Interviewer: The target is the growth inhibitor PemK from Sphingomonas: MTDFRPGALARVPFPYVDKNRLSHRPAVVVAVVPDGPEGPLLWVLMVTSAENPRWPGDIDVIDNHAAVGLPAPSLIRTAKIATVAARDAEWRGDIGPDLWAAVCERLGRHAQAWQSA

The starting nanobody, numbered sequentially along its chain, is: QVQLVESGGGLVQAGGSLRLSCAASGRTFSIIPAGWFRQAQGKEREFVATISSSNGSTYYTNSVKGRFTISRDDATNTVYLQMNSLKPEDTAIYYCAALQAYKSPSTGIWVISLYWGQGTQVTVSS

Modelled complex:
């Protein structure tokens, strides 16, 4: 088991609406949360294709996707947070300090926007 | 600085109910994800429940499914854990945890951190 840190890129299980098919999706680890003898949980931001419609707070990973371990141009969807077990996740890389700073900024802005609503 | 404060713990007989609250205090930002965790005497802290947003998905450890419900109220910046059908095995200190974002006034840079509350004791007697 790889020791995850905030900023790590992972592949995580993500069930399709279709029910009979599991797929794995890229995700960015934002927190590692302890969970006793079953190992830690991860709070992650889902990553999606750059071909999909944008959401507020999406971060483009277009020219540098391969360098961070993404097979195609992608969006870090900072508004879509999930909980997954670390034992079900596979480490793929690290988004690096620039993208991590952008993640932190977007999460901060989401928190401010929710407070103002 | 944001601080998390748990409340609602206490002593209850098996089969009873308690509702825990976790409020952010001071100048506050909405909690992005939050969760409840517990630590029984002599054991490692363990996950109980998480909620990703006010309309987001919830996730529970197997031993509490169907008995515990996590919820949040963004207007009051509060996260709740409704605990029904309590068992002696639920006895533990319950901690609230949340991701918080802070913009440093000296650098203007956002930092995110995992924050923990001080805990509230829940004791379930037979």
């Amino acid at each position: 088991m790889t020791d995850f840190r905030p900023g790590a890129l992972a592949r995580v299980p993500f069930p399709y609406v279709d029910k009979n098919r599991l797929s794995h999706r890229p995700a960015v680890v934002v927190a590692v949360v302890p969970d006793g003898p079953e190992g830690p949980l991860l709070w992650v931001l889902m990553v999606t294709s750059a071909e999909n419609p944008r959401w507020p707070g999406d971060i483009d990973v277009i020219d540098n996707h391969a360098a961070v371990g993404l097979p195609a141009p992608s969006l870090i969807r900072t508004a879509k947070i999930a909980t997954v077990a670390a034992r079900d996740a596979e480490w793929r890389g690290d988004i690096g300090p620039d993208l991590w700073a952008a993640v932190c900024e977007r999460l901060g802005r989401h928190a401010q926007a929710w407070q103002s609503a | 600085q944001v601080q998390l404060v748990e409340s609602g713990g206490g002593l209850v007989q098996a089969g009873g109910s308690l509702r825990l609250s976790c409020a952010a205090s001071g100048r506050t930002f909405s909690i992005i994800p939050a969760g409840w965790f517990r630590q029984a005497q002599g054991k490692e802290r363990e996950f109980v429940a998480t909620i990703s947003s006010s309309n987001g998905s919830t996730y529970y450890t197997n031993s509490v499914k169907g008995r515990f419900t996590i919820s949040r109220d963004d207007a009051t910046n509060t996260v709740y854990l409704q605990m029904n059908s309590l068992k002696p095995e639920d006895t533990a200190i319950y901690y609230c945890a949340a991701l918080q974002a802070y913009k440093s006034p000296s650098t203007g840079i956002w930092v995110i951190s995992l924050y923990w509350g001080q805990g509230t004791q829940v004791t379930v007697s037979s």

Designer: All the structures and binding effects here come from computation, not measurement.

Interviewer: What does serine 53 to tryptophan do?

Designer: The modelled interface improves greatly. This CDR2 position meets the target's helical Trp114 before and after, but an indole probably covers that ring better than serine can. The binder's framework also gains contacts with the target's loop at Pro34 and Asp35, although binder Ile32 leaves Trp114 and binder Thr50 loses a hydrogen bond. This mutant becomes the reference.

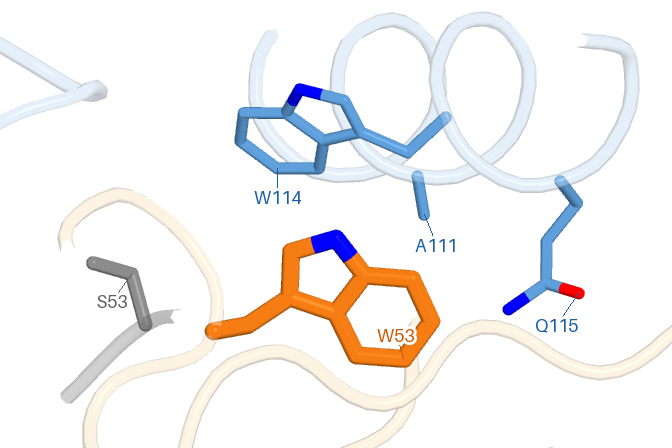
Serine 53 to tryptophan near the target's Ala111, Trp114 and Gln115, with the old side chain gray, the new one orange and target residues blue. In every panel, a dashed line is a polar contact in that particular model; the description keeps to bonds found in a majority of the models.

Interviewer: And leucine 99 to phenylalanine with tryptophan 110 to arginine, both in CDR3?

Designer: That is expected to be a far weaker binder, with no reliable placement. In the reference, Leu99 rests against the target's Val30 and Trp43, while Trp110 lies along its helix at Cys104, Glu105, Gly108 and Gln112. Arginine may cover that surface poorly, but either mutation could be responsible.

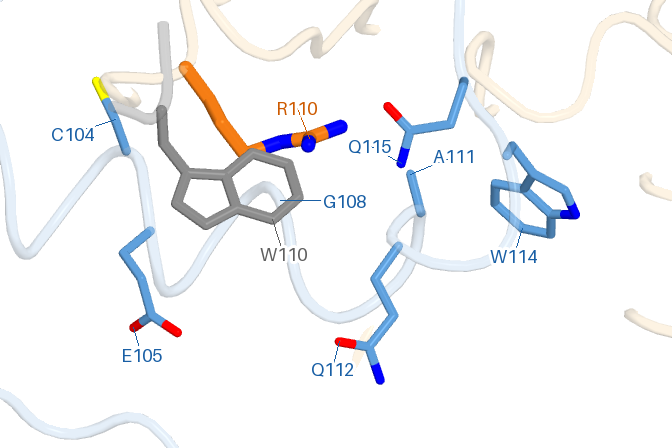
Tryptophan 110 to arginine beside target helix residues including Cys104, Glu105, Gly108 and Gln112.

Interviewer: What about phenylalanine 29 to alanine?

Designer: The modelled interface deteriorates sharply. Both side chains only graze the target's Gln115, so the direct contact explains little. Perhaps the ring supports CDR1's shape. Some contacts form elsewhere, but the framework's recent gains at the target's Pro34 and Asp35 disappear.

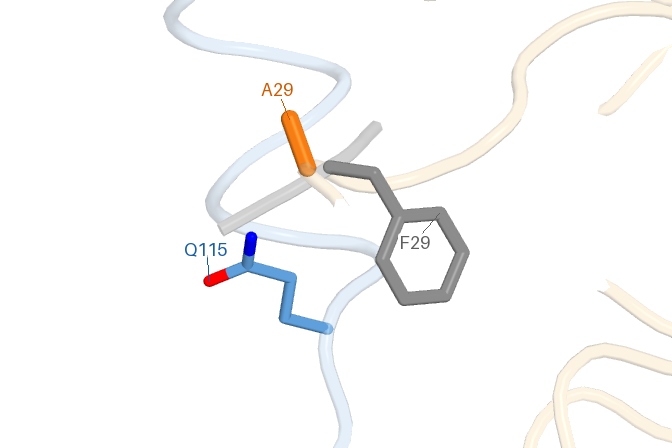
Phenylalanine 29 to alanine next to the target's Gln115.

Interviewer: How does threonine 50 to isoleucine fare?

Designer: It is expected to bind much more weakly. In the reference, this CDR2 threonine sits against the target's Trp43, whereas the mutant has no dependable pose. The extra bulk or the missing hydroxyl might matter.

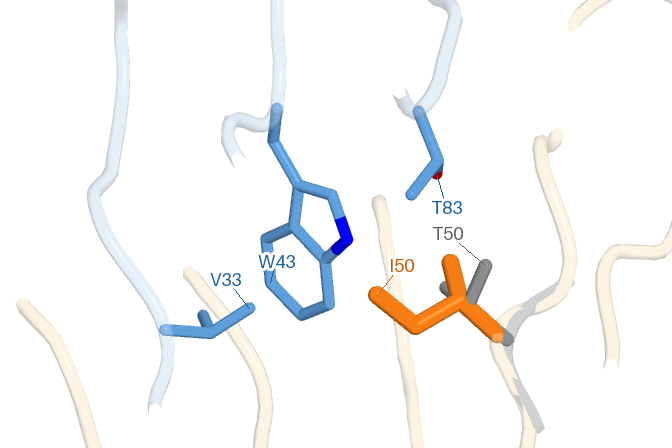
Threonine 50 to isoleucine, overlaid on the earlier pose, with the target's Val33, Trp43 and Thr83.

Interviewer: Take serine 54 to methionine, tyrosine 59 to glutamine and isoleucine 112 to asparagine together.

Designer: The modelled interface deteriorates badly. In CDR2, Met54 gives up serine's hydrogen bond to the target's Ala79 backbone and trades contact with Trp114 for His110. The binder's Gln59 bonds to the backbone of target Thr83, where tyrosine lay against that residue. In CDR3, Ile112 touched the target's Trp100, Cys104 and Leu107, but asparagine keeps only Leu107. A polar amide plausibly suits that greasy patch poorly, though its share isn't isolated.

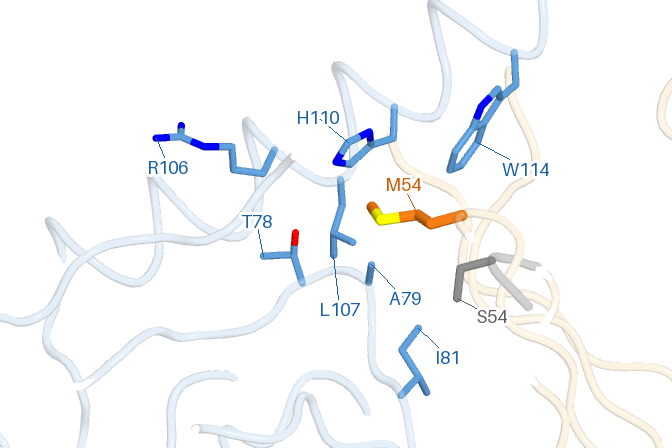
Serine 54 to methionine among target residues including Ala79, His110 and Trp114.

Interviewer: And serine 54 to tryptophan alone?

Designer: A far weaker binder is expected, and its position is uncertain. The small serine fits beside the target's Ala79 and Trp114, so I infer there is little room for an indole, especially next to the binder's own Trp53.

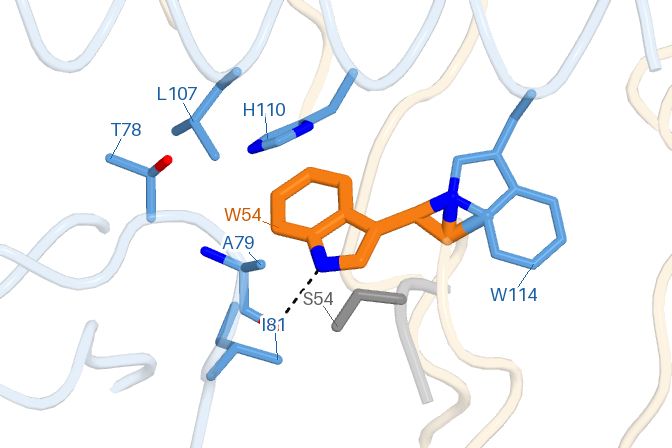
Serine 54 to tryptophan near the target's Ala79, His110 and Trp114.

Interviewer: What happens with alanine 34 to isoleucine and tyrosine 59 to tryptophan?

Designer: The modelled interface deteriorates severely, leaving no trustworthy arrangement. The binder's Ala34, in CDR1, just brushes the target's Trp43, and its Tyr59 leans on target Thr83. Both replacements are larger, so crowding at either site is possible.

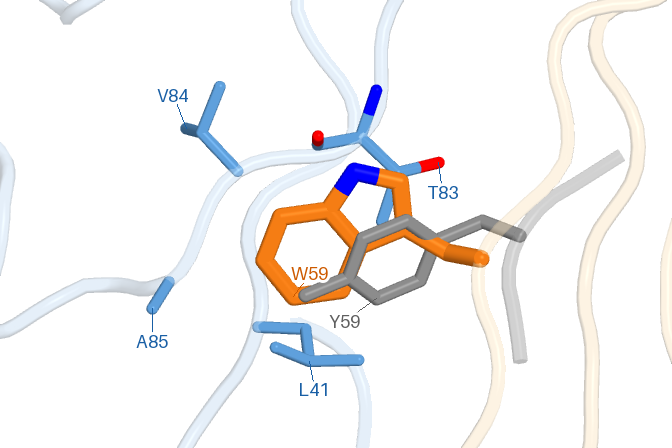
Tyrosine 59 to tryptophan with the target's Leu41, Thr83, Val84 and Ala85.

Interviewer: How about isoleucine 32 to valine with serine 52 to glycine?

Designer: This mutant is expected to bind far more weakly. In CDR1, Val32 meets the target's Trp114 instead of Leu107, and in CDR2, Gly52 loses serine's faint touch on target Ile81. Framework contacts with the target's Pro34 and Gly36 also go. Trimming these side chains may loosen the fit, but I can't separate their effects.

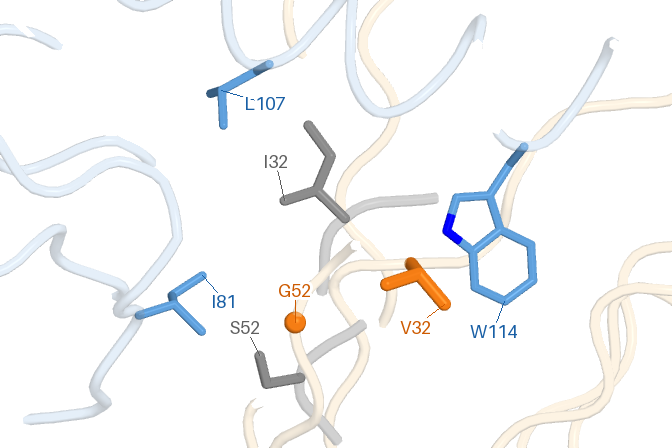
Isoleucine 32 to valine and serine 52 to glycine with the target's Ile81, Leu107 and Trp114.

Interviewer: And phenylalanine 29 to isoleucine plus tyrosine 59 to methionine?

Designer: The modelled interface deteriorates a great deal. The backbone of binder Ile29 gains a hydrogen bond to the target's Gln115, but Met59 finds no lasting replacement for tyrosine's contact with target Thr83. The binder's Arg45 also loses its backbone bond to target Gly36. Either aromatic ring may have helped hold the arrangement.

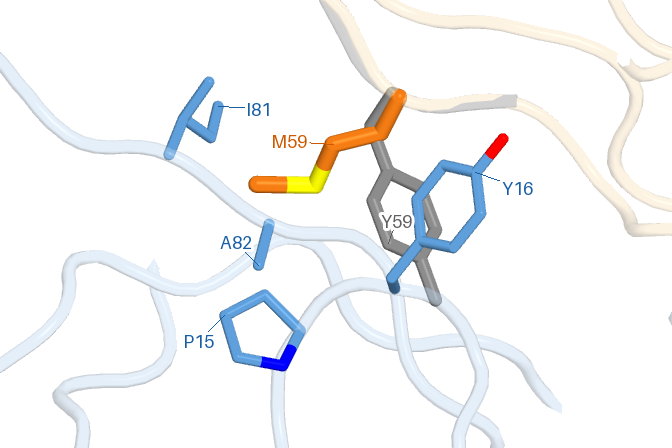
Tyrosine 59 to methionine, with the old binder overlaid on the new pose, near the target's Pro15, Tyr16, Ile81 and Ala82.

Interviewer: What comes of serine 30 to glutamine, alanine 97 to serine and leucine 99 to phenylalanine?

Designer: It is expected to be a much weaker binder, with no convincing docking. In the reference, CDR1's Ser30 touches the target's Ala111, while CDR3's Ala97 skims the target's Trp43 and Leu99 presses against it. Altering both neighbours of that ring could be disruptive, but the cause is unresolved.

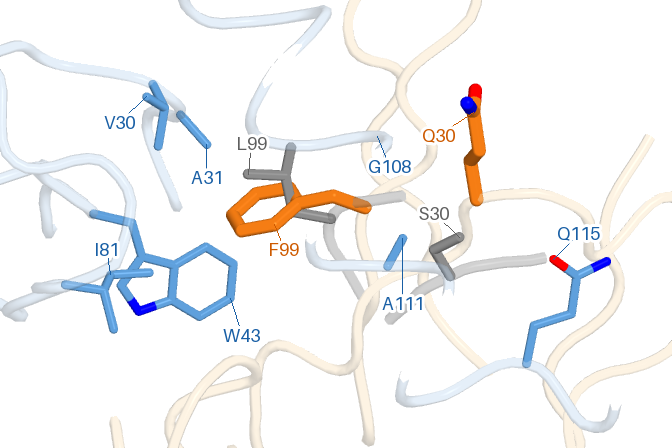
Leucine 99 to phenylalanine and serine 30 to glutamine with target residues including Val30, Trp43 and Ala111.

Interviewer: Consider serine 30 to proline, isoleucine 31 to proline and leucine 99 to isoleucine.

Designer: The modelled interface deteriorates substantially, and the binder shifts. Its Pro30 adds the target's Gln115 to Ala111, while position 31 makes no stable contact either way. Its Ile99 keeps the target's Trp43 but loses Val30, and its Pro33 leaves target Trp43 and Ile81. Consecutive prolines might distort CDR1, or isoleucine's branching might fit poorly.

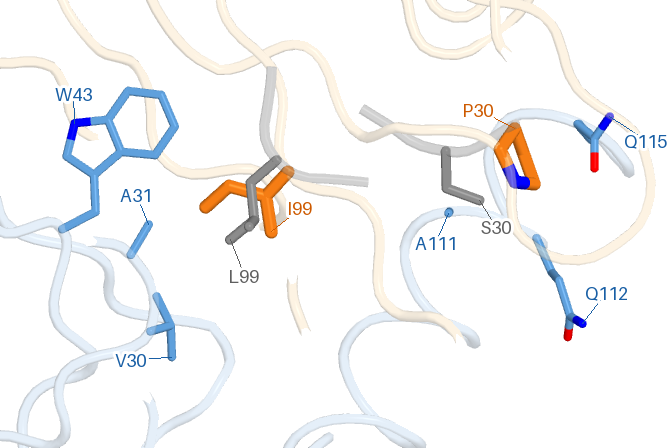
Leucine 99 to isoleucine and serine 30 to proline with target residues including Val30, Trp43, Ala111 and Gln115.

Interviewer: What does leucine 99 to phenylalanine do by itself?

Designer: The result is expected to be a far weaker binder. Yet the ring keeps the target's Val30 and Trp43 and adds Ala31 and Ile81, so the contacts don't explain it. Leucine's shape may simply suit these strands better. This mutation could account for the earlier setbacks that included it, leaving their other mutations unjudged.

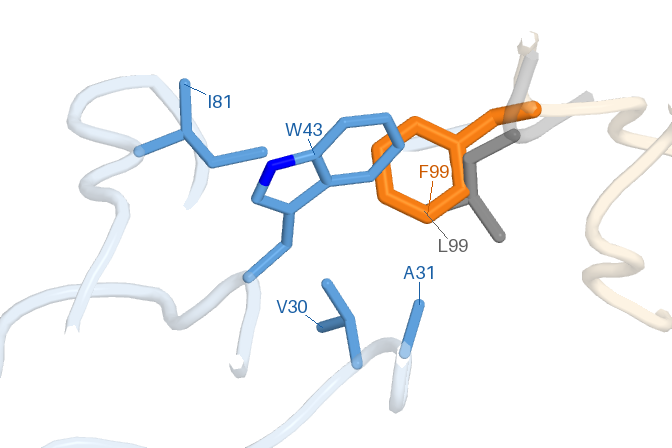
Leucine 99 to phenylalanine against the target's Val30, Ala31, Trp43 and Ile81.

Interviewer: And serine 30 to arginine with serine 52 to aspartate?

Designer: The modelled interface deteriorates steeply. The binder's Arg30 reaches the target's Gln112 as well as Ala111, while its Asp52 moves against target Ile81. A carboxylate beside that hydrocarbon may be costly to strip of water. The framework also loses contacts with the target's Asp35 and Gly36, though it gains Pro37.

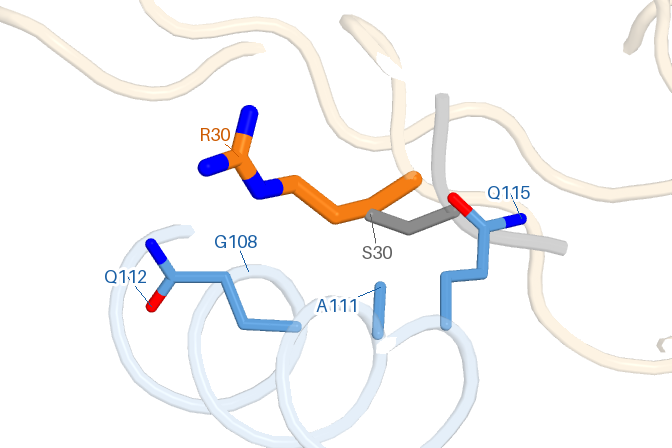
Serine 30 to arginine beside the target's Gly108, Ala111, Gln112 and Gln115.

Interviewer: What about serine 30 to arginine, serine 52 to valine and isoleucine 109 to lysine?

Designer: This is expected to be a stronger binder, and it becomes the reference. Its Arg30 spans the target's Ala111, Gln112 and Gln115, and Val52 offers target Ile81 a nonpolar partner where serine hardly reached. Position 109 in CDR3 has no persistent contact before or after, and binder Ser54 lets go of target Ala79. Since the previous mutant also has Arg30, the contrast suggests valine suits position 52 better than aspartate, though Lys109 prevents a clean comparison.

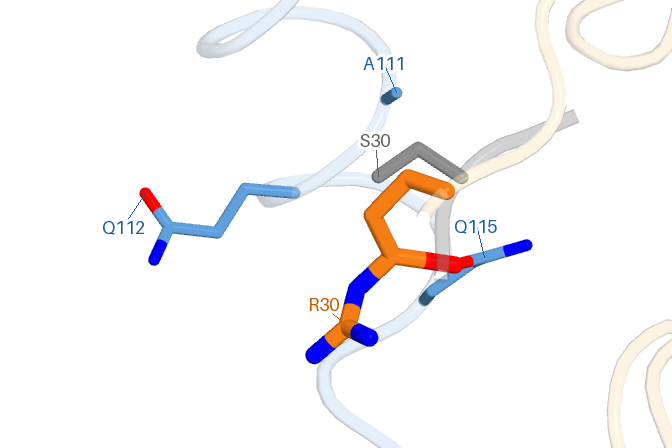
Serine 30 to arginine with the target's Ala111, Gln112 and Gln115.

Interviewer: And proline 33 to isoleucine with serine 54 to glycine?

Designer: The modelled interface improves, and both mutations are kept. In CDR1, Ile33 retains proline's contact with the target's Trp43, which binder Phe37 now joins as binder Thr50 withdraws. Gly54, like the serine before it, only grazes target Trp114. Better nonpolar packing or a more flexible CDR2 could contribute, but neither is isolated.

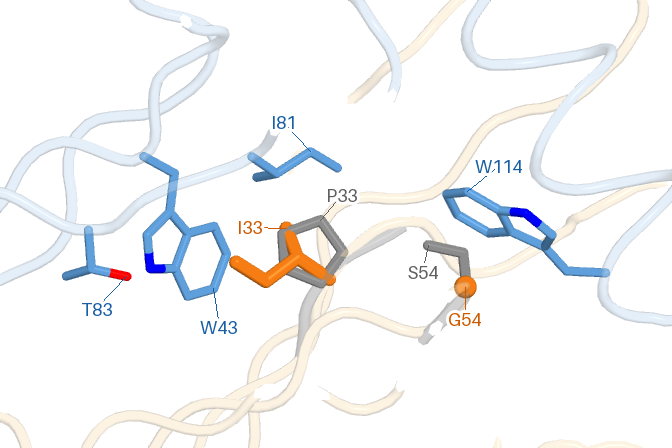
Proline 33 to isoleucine and serine 54 to glycine with the target's Trp43, Ile81, Thr83 and Trp114.

Interviewer: Which design is best overall?

Designer: That last mutant, which carries Arg30, Ile33, Val52, Trp53, Gly54 and Lys109. It is expected to be a far stronger binder than the start, and its interface is predicted with confidence. Its sequence is: QVQLVESGGGLVQAGGSLRLSCAASGRTFRIIIAGWFRQAQGKEREFVATIVWGNGSTYYTNSVKGRFTISRDDATNTVYLQMNSLKPEDTAIYYCAALQAYKSPSTGKWVISLYWGQGTQVTVSS

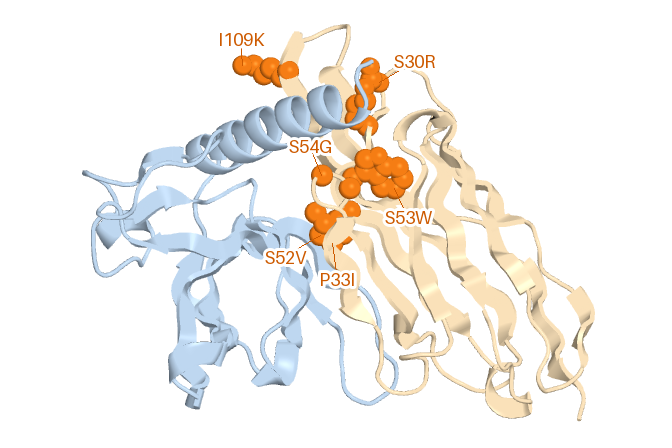
The final complex, with the target pale blue, the binder pale orange and side chains that differ from the start as orange spheres.

Interviewer: So what does this target want from a binder?

Designer: The predictions favor mostly nonpolar cover for its strands and helices. On the strands, the target's Trp43 is surrounded by binder Ile33, Phe37, Leu99 and Leu114, its Ile81 meets a small hydrophobic Val52, and its Thr83 meets the aromatic Tyr59. On the helices, the target's Trp114 takes a large aromatic at binder position 53, the clearest single gain. Binder Ile32, Trp110 and Ile112 cover the region around target Cys104 and Leu107, and the long Arg30 reaches target Gln112 and Gln115. Binder framework residues 44 to 47 hold the target's loop from Pro34 to Gly36, partly through backbone hydrogen bonds.

The predictions also favor keeping the binder's Phe29, Thr50 and Leu99, and keeping position 54 small. They argue against alanine at 29, isoleucine at 50, tryptophan at 54 and phenylalanine at 99, and more tentatively against aspartate at 52, asparagine at 112 or replacing Tyr59.